The site on HypA, a hydrogenase maturation factor from Methanobrevibacter, is a largely helical surface where leucines lie among amide and acidic side chains. A binder has to cover the nonpolar patches while giving their polar neighbours partners to replace the water it displaces.

Target sequence: MHSSTVVQSILNVALETAEEYDANKVTEINVEIGKLNWITTDKLKYIFSVLSKDTLAENAELIVNEADAKIKCYNCNYIGLIDNINKEIIPMVLCPKCGSHRVNVLKGYDLNIGNITIEK

Starting nanobody (VHH): QVQLVETGGGLVQTGGSLRLSCKASGRLRLVRAMGWFRQAPGKERDFVAKINLRDGDTTYADSVKGRFTISRDNASNMVYLLMNNLKPEDTAVYYCAASYNSNSAVNLPFGYAYWGQGTQVTVSS

This is the structural model for those sequences.
Amino acid sequence: MHSSTVVQSILNVALETAEEYDANKVTEINVEIGKLNWITTDKLKYIFSVLSKDTLAENAELIVNEADAKIKCYNCNYIGLIDNINKEIIPMVLCPKCGSHRVNVLKGYDLNIGNITIEK
Amino acid sequence: QVQLVETGGGLVQTGGSLRLSCKASGRLRLVRAMGWFRQAPGKERDFVAKINLRDGDTTYADSVKGRFTISRDNASNMVYLLMNNLKPEDTAVYYCAASYNSNSAVNLPFGYAYWGQGTQVTVSS
């Protein structure tokens, strides 16, 4: 799925919210993105600035919070967070305790839309 | 909260003409563009034409330029696609779509938030 598709979905939700509440402007959109997601914060914000032009969400602040990834390791039974993820290189996810690639990713790929702030 | 209903499809001979209509209803305040797409069997949904609802600017796929005309009746919330000089390769289900923006993303299906159910156009040899 292309980054533009994801950002257009965020924009559509924000504008439908604005329409539902008869708002005249969207000022802020909160987004949570898992650290294993392939979309970087900078790319998300850039594409949003392009797609939101000439809409009620133009110049809205896109607040992006990165959520930690969580894994279960089947080699050493570790269950917990992983950090220090390079989104530009994603060969595999490894257990931080034993280095095994026998892991199940419990959280870390999702993108979620949070609060949307509007002006009436 | 936008509903789109297409009409005007049918069977036509090569070289013939058809006019498709799309009736828009519901919450239209933030809709900035409307467009037509088409999908032939086994293919992806392809851009045909769009109209910017604020300034009336139109954009066409290269394959239909000079043959198809998109237009709008503001009073009735109708968008039309006049298709002249039809060719067998124009055979497809035609979809009306509506978008919250009018930028270049709306030359692609992902740029549209609302879709009609489609109307079949068949162009015979």
């Amino acid at each position: 799925m292309h980054s533009s598709t994801v950002v257009q979905s965020i924009l559509n939700v924000a504008l439908e919210t604005a329409e539902e509440y008869d708002a005249n402007k969207v000022t802020e959109i909160n987004v949570e993105i898992g650290k294993l997601n392939w979309i970087t914060t900078d790319k998300l914000k850039y594409i949003f600035s392009v797609l939101s032009k000439d809409t009620l969400a133009e110049n809205a602040e896109l607040i992006v919070n990165e959520a930690d990834a969580k894994i279960k390791c089947y080699n050493c039974n570790y269950i917990g967070l992983i950090d220090n993820i390079n989104k530009e290189i994603i060969p595999m996810v490894l257990c931080p305790k034993c280095g095994s690639h026998r892991v199940n990713v419990l959280k870390g790929y999702d993108l979620n839309i949070g609060n949307i702030t509007i002006e009436k | 909260q936008v509903q789109l209903v297409e009409t005007g499809g049918g069977l036509v001979q090569t070289g013939g003409s058809l006019r498709l209509s799309c009736k828009a209803s519901g919450r239209l305040r933030l809709v900035r563009a409307m467009g037509w797409f088409r999908q032939a069997p086994g293919k992806e949904r392809d851009f045909v034409a769009k109209i910017n609802l604020r300034d009336g600017d139109t954009t066409y796929a290269d394959s239909v330029k000079g043959r198809f005309t998109i237009s709008r009746d503001n009073a009735s919330n109708m968008v039309y696609l006049l298709m002249n000089n039809l060719k067998p390769e124009d055979t497809a289900v035609y979809y009306c779509a509506a978008s919250y923006n009018s930028n270049s993303a709306v030359n692609l299906p992902f740029g549209y938030a609302y879709w009609g159910q489609g109307t079949q156009v068949t162009v015979s040899s």

Residues are numbered sequentially along each chain, not by an antibody scheme. All structures and effects described here come from computation, not experiment. The starting nanobody is the current lead until a design outperforms it.

## Design 1: Y100→I and F110→M

Both substitutions replace CDR3 aromatics: Y100 lies against target N12, L15 and E16, and F110 against target S4, T5 and Q8. In their presence, predicted binding appears diminished, and no reliable pose emerges. Flat rings may cover the helix better than aliphatic chains, though the two effects cannot be separated.

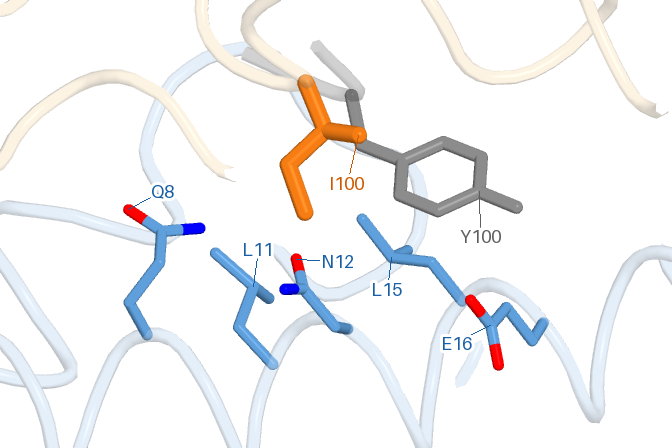
Y100→I near target N12, L15 and E16, with the old side chain gray, the new one orange and target residues blue. The close-ups each come from a single predicted structure, whose polar contacts are dashed; the description keeps to bonds found in a majority of the models.

## Design 2: G111→D

G111 in CDR3 only grazes target Q8. Following G111→D, predicted binding is reduced. The complex is too uncertain to read, but a carboxylate may be costly to desolvate here.

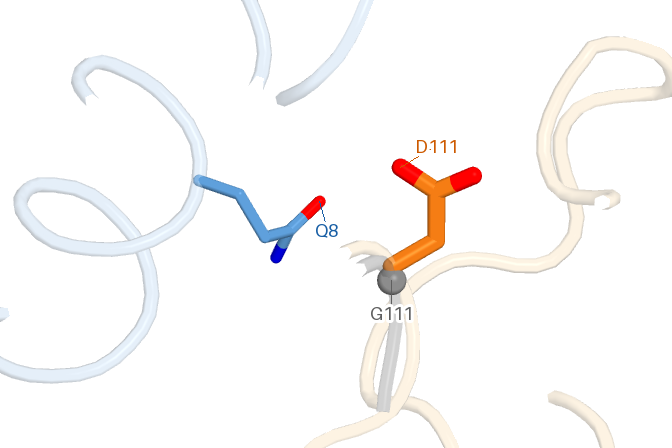
G111→D beside target Q8.

## Design 3: R27→Y and N103→D

R27 in CDR1 rests on target E19, and N103 in CDR3 hydrogen-bonds to the backbone of target L51. The paired change seems to hurt predicted binding and leaves the pose unresolved. Both substitutions make the binder more negative, which may suit this acidic site poorly.

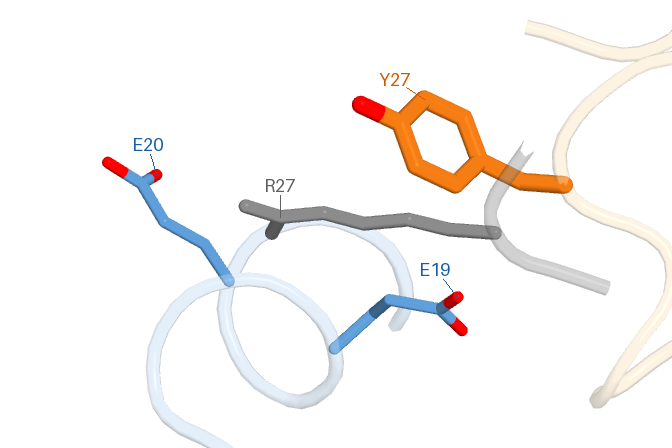
R27→Y near target E19 and E20.

## Design 4: R27→T and A105→S

R27 loses the long side chain that reaches target E19, while A105 in CDR3, at the fringe of target Q8 and L51, gains a hydroxyl. For this variant, computed affinity declines. With no dependable pose, neither substitution can be singled out.

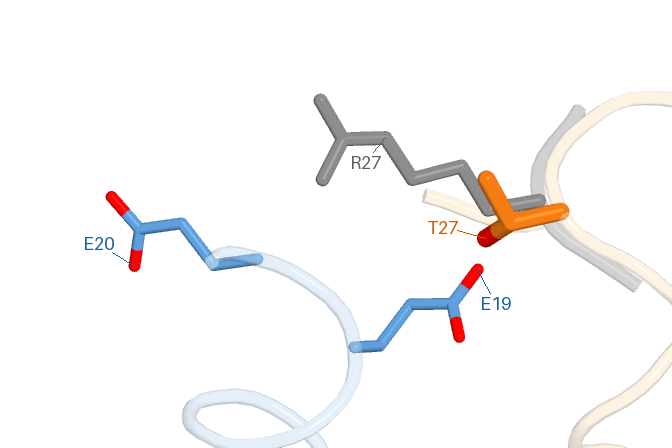
R27→T near target E19 and E20, with the variant laid onto the earlier design's pose.

## Design 5: L30→K and Y114→H

L30 in CDR1 nestles against target A18, E19 and L56, and Y114 in CDR3 hydrogen-bonds to target E16. If both substitutions are introduced, binding is expected to weaken. The placement is uncertain, but lysine may bring charge into a partly nonpolar patch, and histidine may fall short of the glutamate.

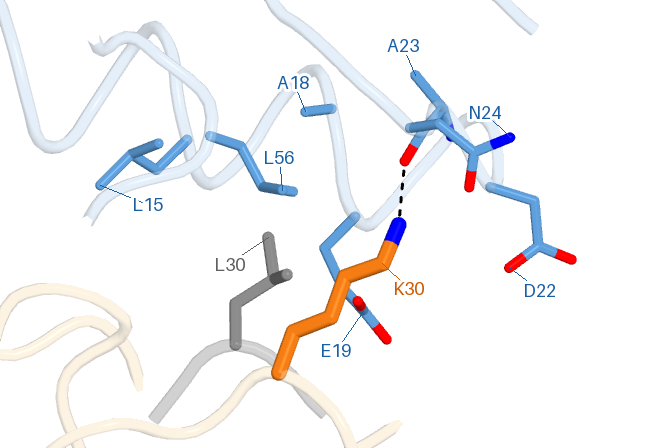
L30→K among target L15, A18, E19 and L56.

## Design 6: Y114→D

This substitution alone replaces the tyrosine bonded to target E16. In the presence of Y114→D, modelled binding appears diminished, with no trustworthy pose. Aspartate probably cannot donate that hydrogen bond and would repel the glutamate.

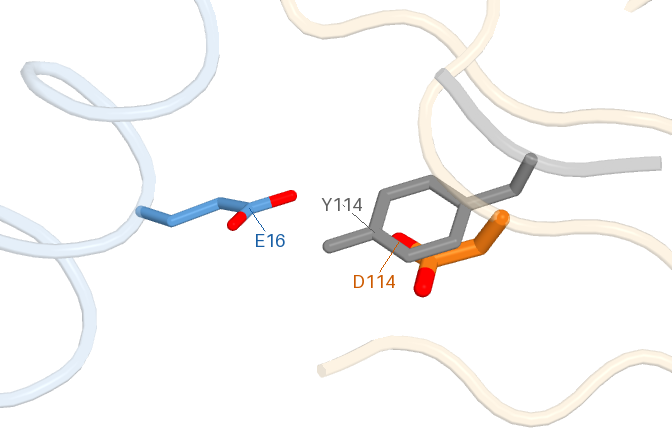
Y114→D beside target E16.

## Design 7: R27→L

Leucine replaces the arginine lying on target E19. Following R27→L, computed binding is reduced and the binder has no settled position. Nonpolar bulk alone does not seem to stand in for arginine at this acidic edge.

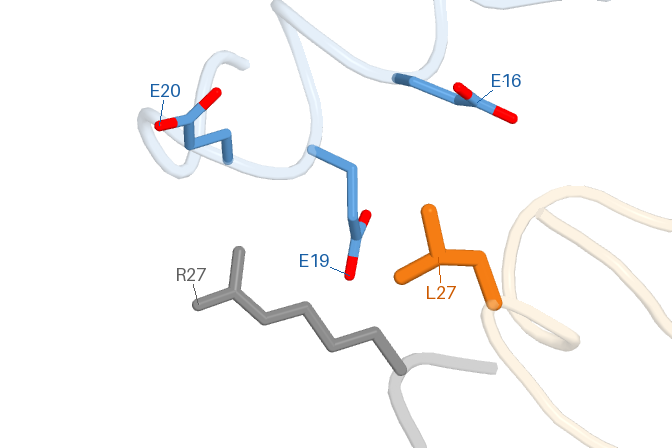
R27→L near target E16, E19 and E20.

## Design 8: R27→S

The same arginine over target E19 becomes small and polar. The R27→S change seems to hurt predicted binding, again without a credible pose. In this lead, the arginine's charge or reach may help position CDR1.

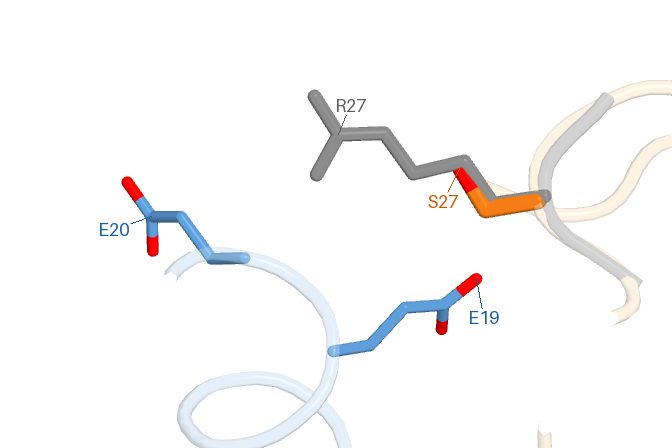
R27→S near target E19 and E20.

## Design 9: Y100→N

A short amide replaces the ring spanning target N12, L15 and E16. For the Y100→N variant, predicted affinity declines. No firm geometry is available, but asparagine probably covers too little of the helix.

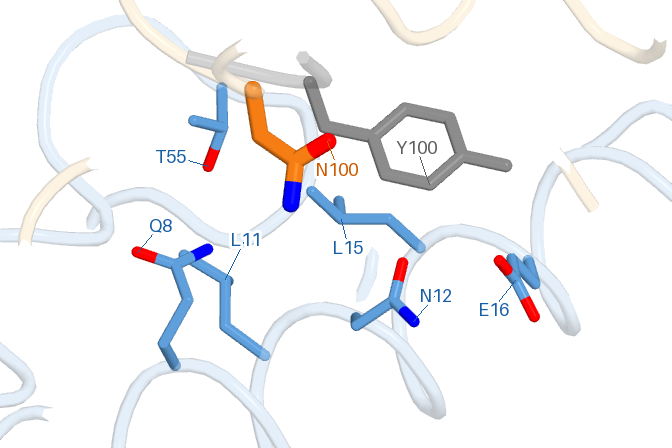
Y100→N near target N12, L15 and E16.

## Design 10: R54→Y

The binder's R54, in CDR2, just brushes the target's D54. If R54→Y is introduced, binding is predicted to weaken, and the pose becomes doubtful. So slight a contact explains little, although longer-range charge attraction may be lost.

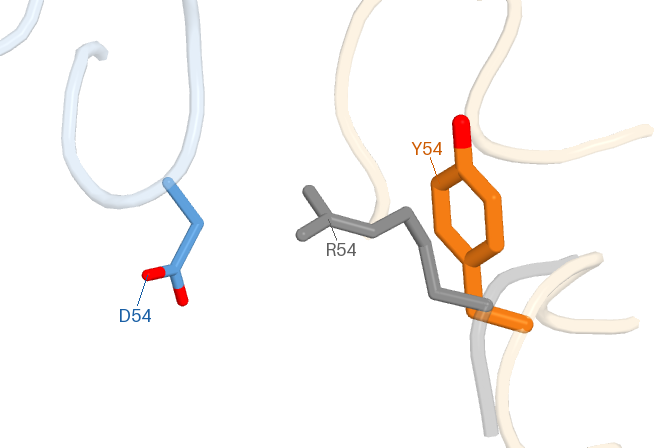
Binder R54→Y beside target D54.

## Design 11: N101→Q

N101 in CDR3 hydrogen-bonds to target Q8. In the presence of N101→Q, predicted binding appears enhanced, and this design becomes the current lead.

Q101 keeps the bond to Q8, packs against target L11 and hydrogen-bonds to the backbone of target L51, while the binder's F110 loses contact with target T5. The extra methylene likely lets the amide bridge two parts of the site.

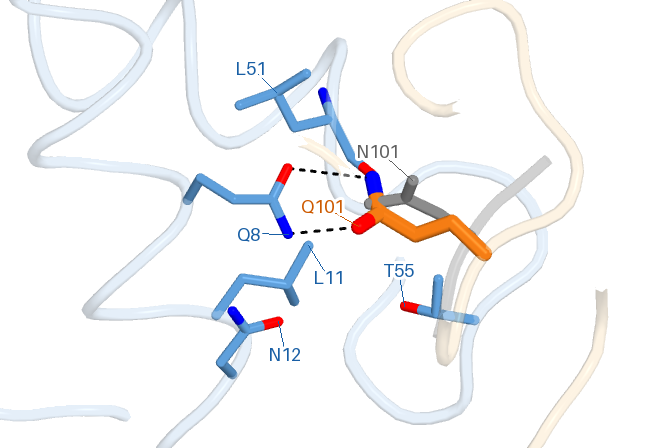
N101→Q among target Q8, L11 and L51.

## Design 12: R32→W and G111→D

R32 in CDR1 lightly touches target D54 and L56, and G111 skims target Q8. Following both substitutions, predicted binding is sharply reduced, with no convincing pose. The aspartate was already unfavourable in the starting nanobody, and tryptophan may add crowding, but its share is unknown.

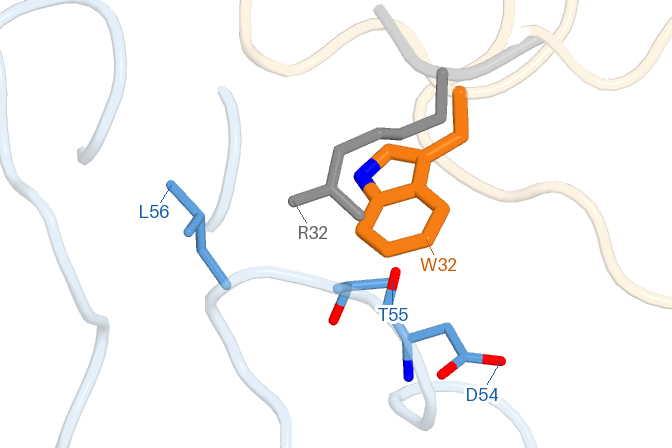
R32→W near target D54, T55 and L56.

## Design 13: G111→L

The glycine at the margin of target Q8 now gains a branched nonpolar side chain. The G111→L change seems to help predicted binding, and the current lead now carries it with N101→Q.

L111 itself only grazes target Q8 and L51. Binder F110 regains target T5, but binder L30 leaves target A18, Q101 leaves target L11, and N103 loses its bond to the target L51 backbone. These contacts do not readily explain the gain; leucine may restrain the loop without aspartate's charge.

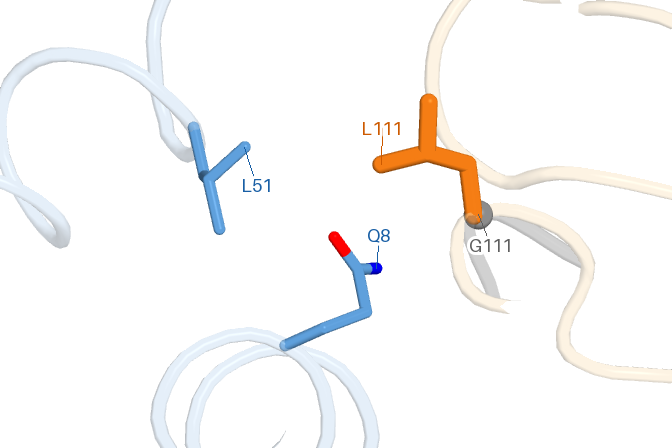
G111→L near target Q8 and L51.

## Design 14: L30→F

In the current lead, L30 sits against target L15, E19 and L56. For the L30→F variant, computed affinity declines steeply.

The ring keeps those neighbours and adds target A18, and new hydrogen bonds join binder R29 to target N24 and binder Y100 to target E19. However, R29 loses its salt bridge with target E19, and binder Q1 its bond to the target E16 backbone. The larger ring probably shifts CDR1, gaining packing at the expense of a charge pair.

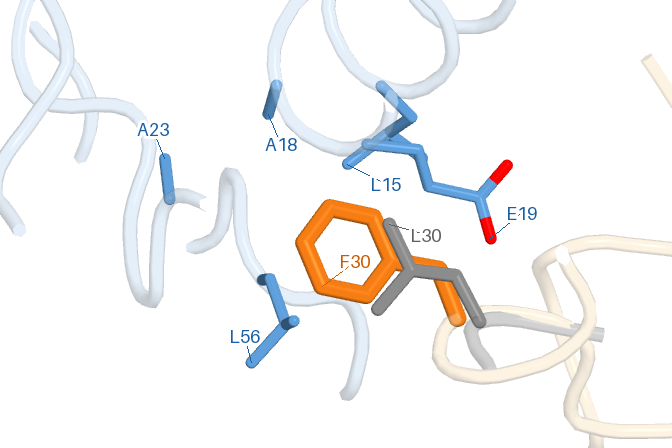
L30→F among target L15, A18, E19 and L56.

## Design 15: L108→F

L108 in CDR3 makes no consistent contact with the target. If L108→F is introduced, binding is expected to stay about the same, and the substitution is not kept. Phenylalanine also stays clear of the target, which likely explains the indifference.

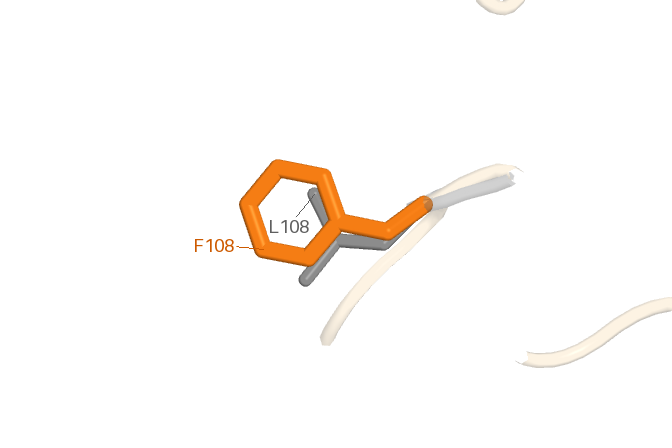
L108→F, with no target residue close enough to be drawn.

## Design 16: R29→H and Y100→L

R29 in CDR1 forms the salt bridge with target E19 and hydrogen-bonds to the target A23 backbone, while Y100 covers target N12, L15 and E16. In the presence of both substitutions, modelled binding appears greatly diminished, and no pose can be trusted. Histidine is shorter than arginine and mostly neutral, and leucine lacks tyrosine's flat face, so either or both could be responsible.

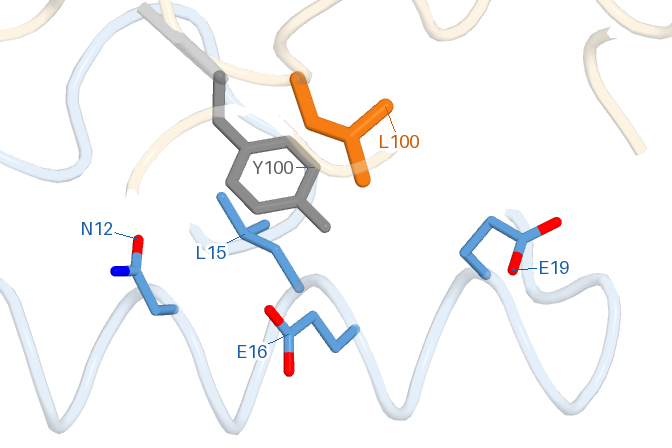
Y100→L near target N12, L15, E16 and E19.

## Design 17: L30→G

This substitution removes the side chain touching target L15, E19 and L56. Following L30→G, predicted binding is reduced.

G30 hydrogen-bonds to target E19 through its backbone, and binder R32 bonds to the target D54 backbone. The leucine packing disappears, as do the contacts of binder Y100 with target N12 and binder Q1 with the target E16 backbone. The new polar bonds apparently cannot repay the lost nonpolar cover.

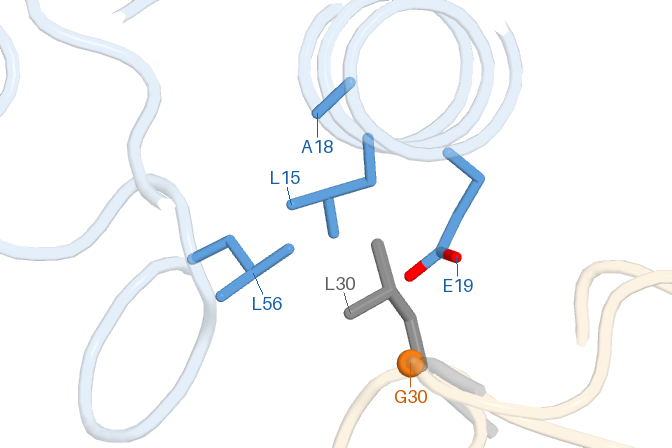
L30→G near target L15, A18, E19 and L56.

## Design 18: R27→G and R32→Q

In the current lead, R27 lies on target E19 and E20, bonds to the E19 backbone and forms a salt bridge with target D22. R32 has no persistent target contact. The paired change seems to help predicted binding, and this design becomes the current lead.

G27 scarcely meets target E19, but Q32 hydrogen-bonds to the target D54 backbone. Binder R29 adds a bond to the backbone of target A18, and L30 packs on that alanine again, while binder Y100 and Y114 lose packing on target E16. CDR1 may settle differently with glycine's flexibility and glutamine's new bond. Neither substitution is tested alone, and the earlier R27 replacements fare worse in the starting nanobody, so the benefit may depend on context.

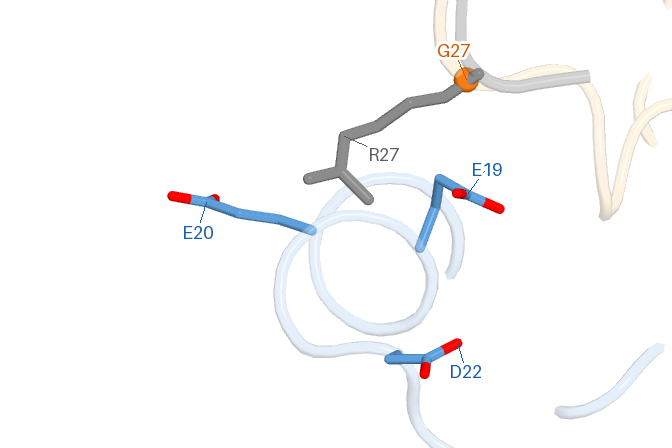
R27→G near target E19, E20 and D22.

## The final design

Design 18 is the best overall, carrying R27→G, R32→Q, N101→Q and G111→L. It is predicted to bind far better than the starting nanobody, although its modelled interface is only moderately confident.

Final sequence: QVQLVETGGGLVQTGGSLRLSCKASGGLRLVQAMGWFRQAPGKERDFVAKINLRDGDTTYADSVKGRFTISRDNASNMVYLLMNNLKPEDTAVYYCAASYQSNSAVNLPFLYAYWGQGTQVTVSS

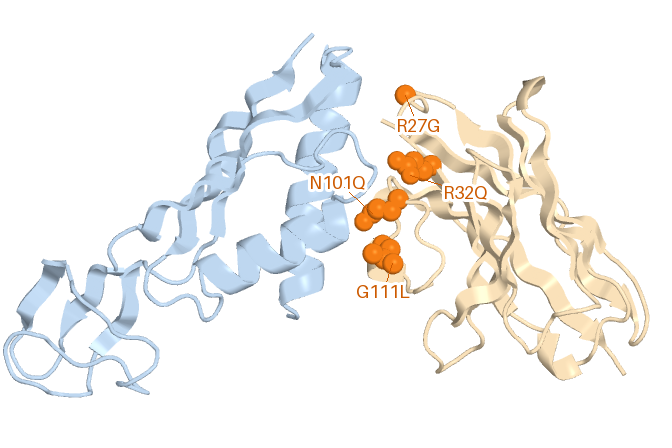
The final complex, with the target pale blue, the binder pale orange and side chains that differ from the start as orange spheres.

## What this target wants

In CDR1, the predictions favour arginine at 29, pairing with target E19 and bonding to the backbone of target A18 and A23. Position 30 suits a medium nonpolar side chain against target L15, A18, E19 and L56: leucine does better than either phenylalanine or glycine. Glutamine at 32 reaches the target D54 backbone, and is supported only together with glycine at 27.

In CDR3, they favour tyrosine at 100 over target N12 and L15, glutamine at 101 linking target Q8 to the L51 backbone, and tyrosine at 114 bonding to target E16. Phenylalanine at 110 covers target S4 and Q8, though it is never varied alone. Leucine is preferred at 111 despite little direct contact.

The predictions argue against aspartate at binder positions 111 and 114, smaller nonaromatic side chains at 100, tyrosine in place of binder R54, and added bulk that disrupts the salt bridge to target E19.